# Mutations in a nanobody designed against a VapC ribonuclease

The target is the VapC toxin family PIN domain ribonuclease of Caulobacter endophyticus.

Target sequence: MSALFISAMSVAEAGYGVERLAPGQKADRLRAWLEEVIADFGQRVLPVDAEVAKAQARIRRAAENARRTMPSIDALLAATAEVHRLTLVTRNVRDFEAWGGPVLDPWNA

Starting nanobody, numbered sequentially along the chain: QVQLQESGGGLVQAGGSLRLSCAASGNPFHLLFMGWYRQAPGKEREFVAAISWSGSTNYADSVKGRFTISRDNAKNTVYLQMNSLKPEDTAVYYCASELSGYWGQGTQVTVSS

Structure prediction before any mutation:
Amino acid sequence: MSALFISAMSVAEAGYGVERLAPGQKADRLRAWLEEVIADFGQRVLPVDAEVAKAQARIRRAAENARRTMPSIDALLAATAEVHRLTLVTRNVRDFEAWGGPVLDPWNA
Amino acid sequence: QVQLQESGGGLVQAGGSLRLSCAASGNPFHLLFMGWYRQAPGKEREFVAAISWSGSTNYADSVKGRFTISRDNAKNTVYLQMNSLKPEDTAVYYCASELSGYWGQGTQVTVSS
Repeated sequence: MSALFISAMSVAEAGYGVERLAPGQKADRLRAWLEEVIADFGQRVLPVDAEVAKAQARIRRAAENARRTMPSIDALLAATAEVHRLTLVTRNVRDFEAWGGPVLDPWNA
Repeated sequence: QVQLQESGGGLVQAGGSLRLSCAASGNPFHLLFMGWYRQAPGKEREFVAAISWSGSTNYADSVKGRFTISRDNAKNTVYLQMNSLKPEDTAVYYCASELSGYWGQGTQVTVSS
């Protein structure tokens, strides 16, 4: 439980999900709940810092050398997992094959 | 992608209790905000309860004091404890991911008078 980390980019995706909701009570509630979750994760919200950015550049280049396109956000998620020596949890295992790091598909695990 | 599977429904006498479970799998982002909704025959699906990853909750007025939503994040499971059941609670109950729009298949709860 306490071993779960979340990327700042995942927070950005959740925030976007909240912002595209119609204005109203649900949107307001989920916005407040997102702030609560960010606070609860605390240091387990992993930033896109210089180390992650450098790893992202290397991962993108390696994917290009394998004739694969890896979208920027996927490369950032992989880079975050790599820098922090974490397993990436995703259903999109094929999207991360060019990275080659540890991936867990929770549906097929 | 998120997979949601409800269980625990059934037939119960008015005044009785049931506990619904929702086993969830997928990216933690989709599991941050989970909810229960219900739909009676011929009616629109309505909100019942929601819970955040951190445990904050929200309830429809019609169920406050009778229903309790909870979660076990280690098991990726969300629960709905339903007490003091009324015939008006009869419906198919659905587990949902609030941000992602994923729904389970539903579980039938029938409350006889």

Every structure and binding outcome described here is computed, not measured.

Round 1. The W53R + S56D variant is predicted to bind far worse than the starting design, which remains the current lead. In CDR2, W53 rests against target L4 and F41, while S56 contacts target W33 and hydrogen-bonds to target E36. The variant has no reliable pose, plausibly because it puts a charge on a hydrophobic patch and an acid beside a glutamate.

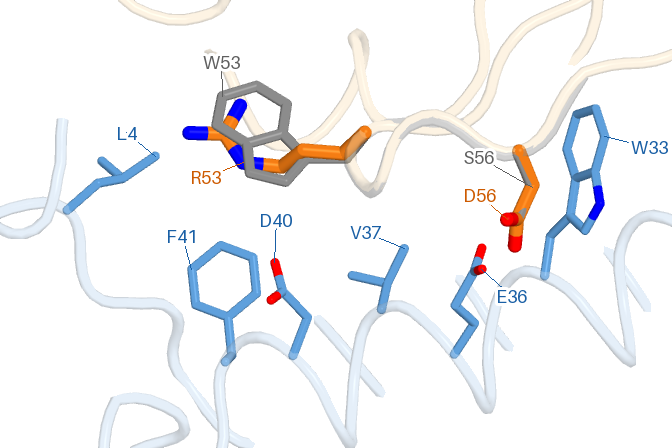
W53R + S56D on the lead's pose near target L4, W33, E36 and F41, with old side chains gray, new ones orange and target residues blue. These views use one predicted model apiece and draw its polar contacts as dashes; the text follows the consensus of the predictions, so the two can differ.

Round 2. Applied to the current lead, G26I + S54R is predicted to disfavor binding. G26 in CDR1 only grazes target V89, and S54 in CDR2 lies against target E36. Arginine might pair with that acid, but no dependable pose emerges, and either added bulk could be responsible.

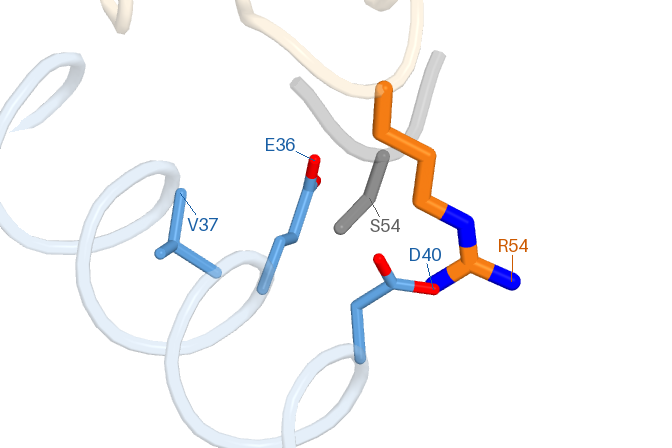
S54R near target E36, V37 and D40.

Round 3. For the complex, P28L + L32Y brings a large predicted loss of affinity. Both sites are in CDR1, where P28 contacts target L4 and L32 brushes target A14 and V37. The variant's placement is uncertain, and the old contacts do not explain the loss.

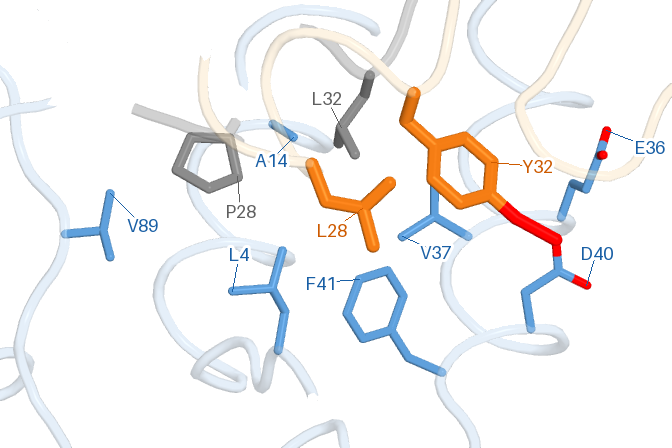
L32Y and P28L near target L4, A14, V37 and F41.

Round 4. The P28K + E98F variant is expected to bind much more weakly and cannot be placed with confidence. E98 in CDR3 forms salt bridges with target K26 and R29, which phenylalanine cannot replace. Lysine at position 28 also brings a charge toward the nonpolar target L4.

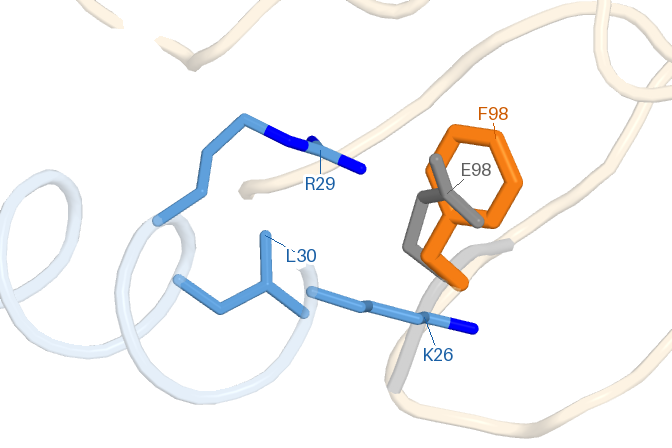
E98F on the lead's pose near target K26, R29 and L30.

Round 5. In the current lead, I51W + S52R is predicted to disfavor binding strongly. Within CDR2, I51 has marginal contact with target W33, while S52 lies on that ring and hydrogen-bonds to target E36. No settled pose results, perhaps because two large side chains crowd this close approach.

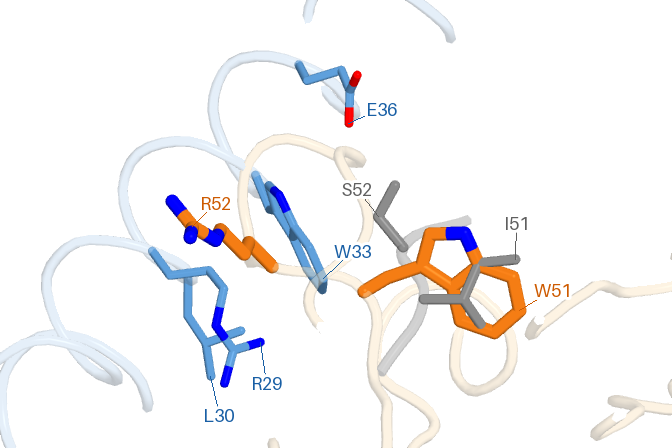
S52R and I51W on the lead's pose near target W33 and E36.

Round 6. F33Y + E98R is a predicted affinity-reducing change, with no reliable pose. Binder F33 in CDR1 sits against target L30, W33 and L34, a nonpolar surface that may not suit a hydroxyl. Arginine at position 98 would face the like charges of target K26 and R29.

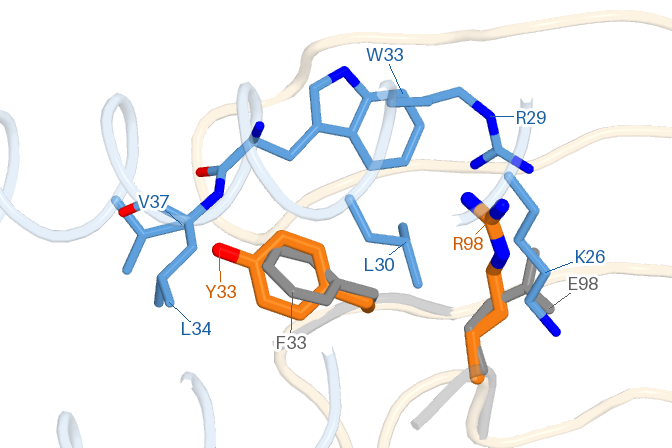
F33Y and E98R on the lead's pose near target K26, R29, L30, W33 and L34.

Round 7. The F29Y + S54D variant is predicted to bind far worse. Binder F29 in CDR1 lies over target E13 and A14, and S54 adjoins target E36. With no trustworthy new pose, repulsion between aspartate and E36 is only a possibility, and the tyrosine's part is unknown.

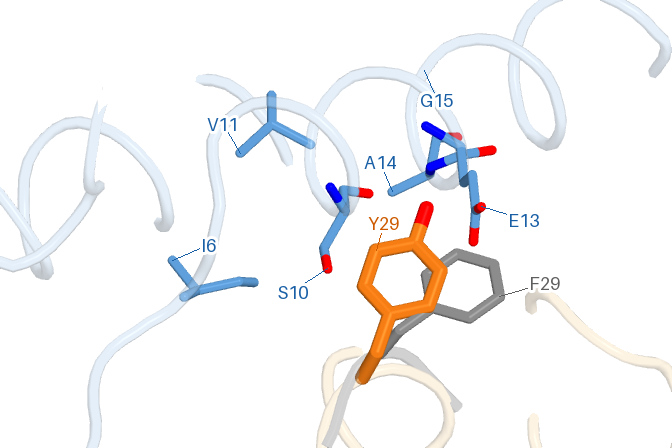
F29Y on the lead's pose near target S10, E13 and A14.

Round 8. Applied to the current lead, P28W + I51V is predicted to favor binding and becomes the new lead. Where proline contacts target L4, W28 reaches target I6, S10, V37 and F41, suggesting that its broad ring covers a largely hydrophobic patch. V51, like isoleucine, only skims target W33, although neither mutation is tested alone. Binder S25 gains a hydrogen bond to target R91 and binder W53 gains target V37, while L99 in CDR3 loses target L30.

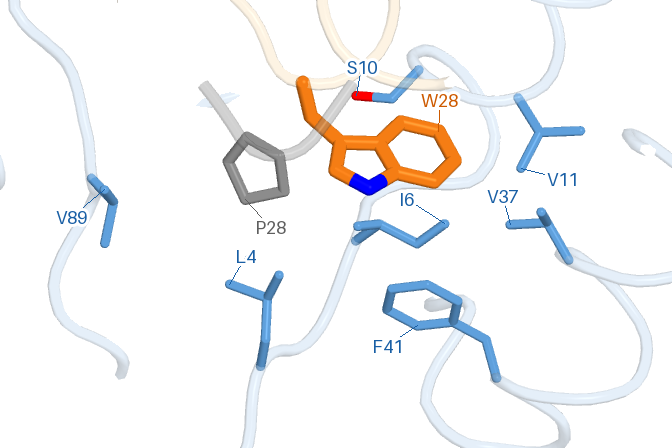
P28W near target L4, I6, S10, V37 and F41.

Round 9. F33L + A50R is roughly affinity-neutral in the prediction and is not carried forward. In the lead, binder F33 contacts target L30, W33 and L34, and A50 in CDR2 also meets target W33. The variant binds in a different modelled pose, with L33 grazing target L104, P106 and A109 and R50 finding no stable partner. The tie therefore does not show that the original site tolerates these residues.

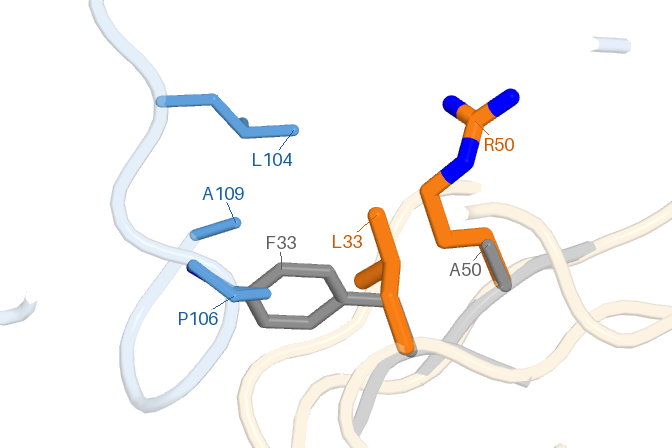
F33L and A50R near target L104, P106 and A109, with the lead laid onto the variant's pose.

Round 10. The S54H + S56R variant is expected to bind far worse and has no well-defined pose. In the current lead, S54 hydrogen-bonds to target D40, and S56 lies on target W33 and hydrogen-bonds to E36. Acidic and basic replacements have now appeared in weaker variants at both serines, suggesting that fit matters more than charge.

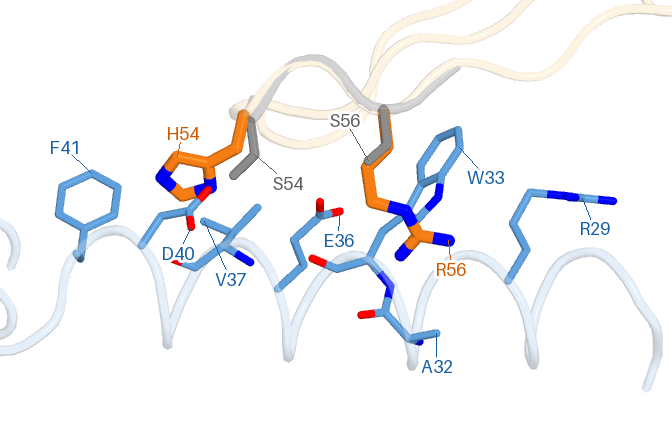
S54H and S56R on the lead's pose near target W33, E36 and D40.

Round 11. Added to the current lead, F33Y + S54G is predicted to disfavor binding strongly, leaving the pose unresolved. Glycine removes the hydroxyl available to target D40, while tyrosine adds one beside target L30, W33 and L34. Either could account for the loss.

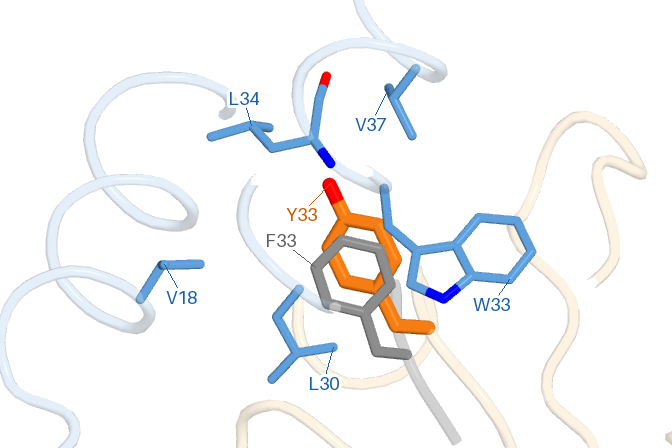
F33Y near target L30, W33 and L34.

Round 12. For the complex, W28Y + V51N lowers predicted affinity. Y28 contacts target L4 and V89 in place of I6, S10, V37 and F41, and the hydrogen bond from binder S25 to target R91 disappears. N51 still only brushes target W33, so the contacts point toward position 28 without isolating it.

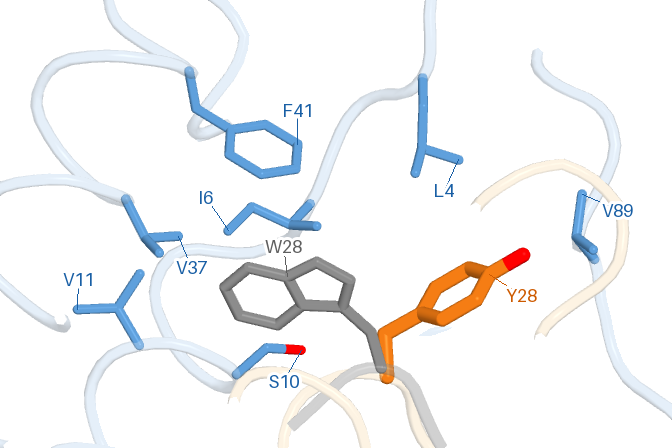
W28Y near target L4, I6, V37, F41 and V89.

Round 13. The W28F + S54K variant is predicted to bind much worse. F28 keeps target I6 and F41 and picks up L4, but gives up S10 and V37. K54 lies against target D40 without the serine's hydrogen bond. Reduced ring coverage and the lost bond may both contribute.

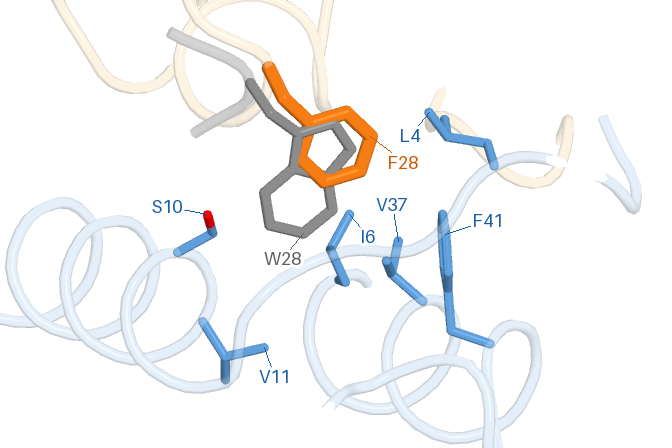
W28F near target L4, I6, S10, V37 and F41.

Round 14. Applied to the current lead, T57F + E98M is expected to disfavor binding heavily, and no reliable pose is found. T57 in CDR2 is only in glancing contact with target W33. E98 holds target K26 through a salt bridge, packing and a backbone hydrogen bond, and neutral methionine cannot supply the charge pairing.

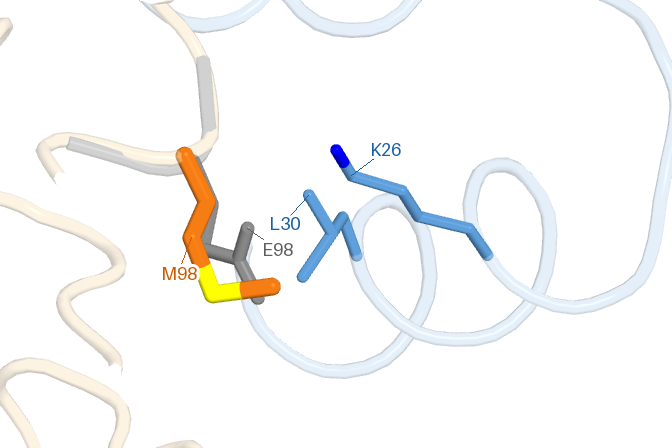
E98M on the lead's pose near target K26 and L30.

Round 15. F33M + N58W causes a large drop in predicted affinity, with the binder's placement uncertain. Methionine is nonpolar but lacks the flat ring that binder F33 presents to target L30, W33 and L34. N58 in CDR2 fits against target R29 and W33, where tryptophan may be too bulky.

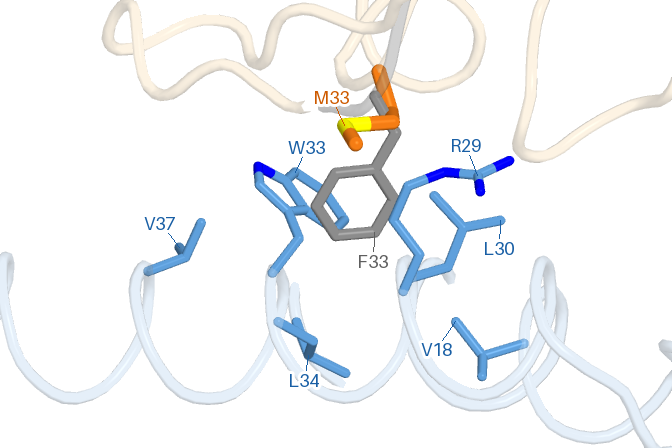
F33M near target L30, W33 and L34.

Round 16. The W28P + E98K variant is predicted to bind far worse and yields no dependable pose. Restoring proline removes the ring that covers target I6, S10, V37 and F41, and lysine reverses the charge facing target K26. Both plausibly weaken the interface.

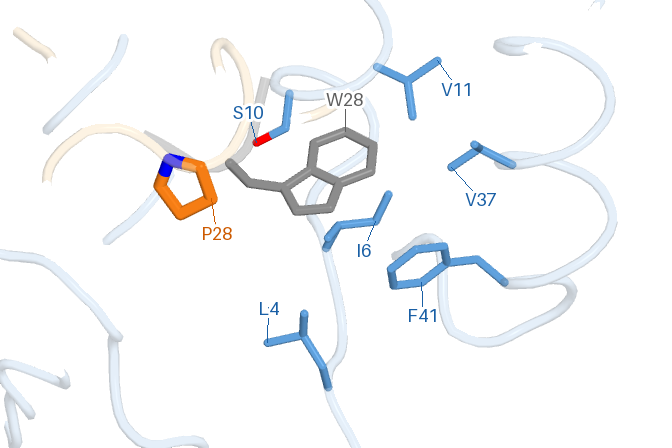
W28P on the lead's pose near target I6, S10, V37 and F41.

Round 17. In the current lead, F33Y + N58W is predicted to disfavor binding strongly, again without a settled pose. Both positions border target W33, so a hydroxyl on one side and a larger residue on the other may disturb packing around that ring. Each mutation also appears in earlier weaker variants, but never alone.

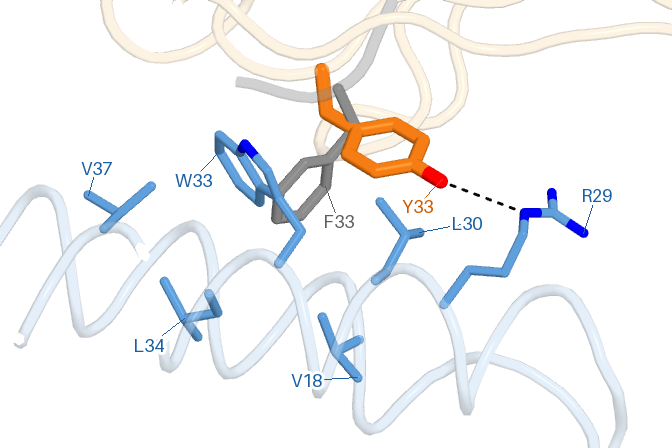
F33Y near target R29, L30, W33 and L34.

Round 18. For the complex, F29W + A50L is a predicted affinity-enhancing change and becomes the lead. Binder W29 keeps target E13 and A14 and adds S10, while L50 retains alanine's contact with target W33. Binder E98 loses its packing against target K26 but keeps the salt bridge. Broader nonpolar contact probably helps, though the credit cannot be divided between the mutations.

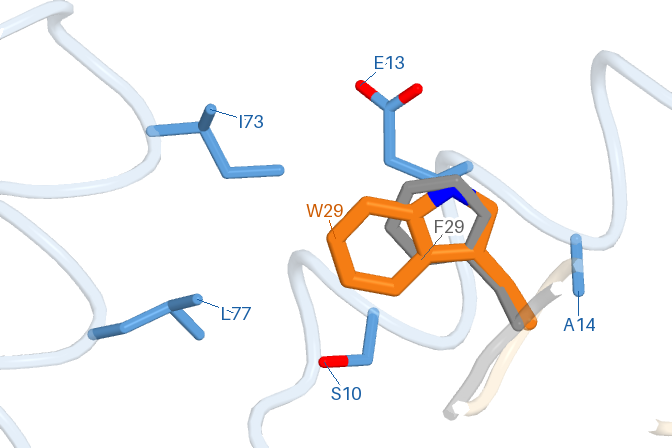
F29W near target S10, E13 and A14.

The best design carries P28W + F29W + A50L + I51V. It is predicted to bind far better than the starting design, with moderate confidence in the modelled interface.

Final sequence: QVQLQESGGGLVQAGGSLRLSCAASGNWWHLLFMGWYRQAPGKEREFVALVSWSGSTNYADSVKGRFTISRDNAKNTVYLQMNSLKPEDTAVYYCASELSGYWGQGTQVTVSS

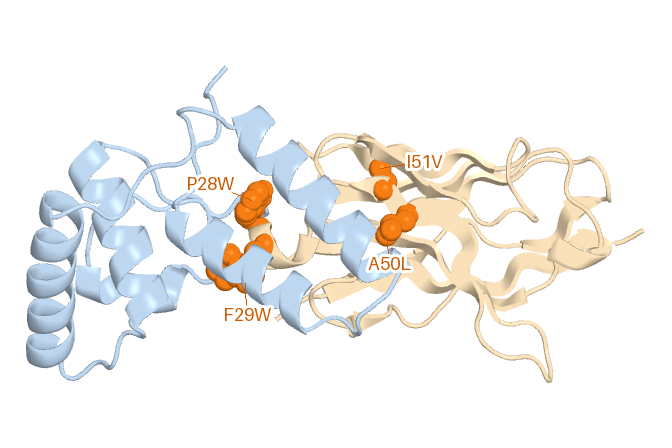
The final complex, with the target pale blue, the binder pale orange and side chains that differ from the start shown as orange spheres.

On this mostly helical site, the predictions favor broad aromatic side chains: binder W28 over target I6, S10, V37 and F41, binder W29 over target S10, E13 and A14, and binder W53 over target L4, V37 and F41. Target W33 is a second center of contact, surrounded by binder F33, L50, S52, S56 and N58. Binder L99 adds nonpolar packing on target A14, G17 and V18.

The favored polar contacts come from small serines at binder positions 54 and 56, hydrogen-bonded to target D40 and E36, and from an acid at position 98, paired with target K26. Framework residues Q3 and S25 also hydrogen-bond to target R91.

The predictions argue against smaller rings at position 28, replacing the phenylalanine at 33, bulky or charged residues at the CDR2 serines, tryptophan at 58, and loss of the negative charge at 98. Because all mutations are made in pairs, these preferences at single positions remain inferences.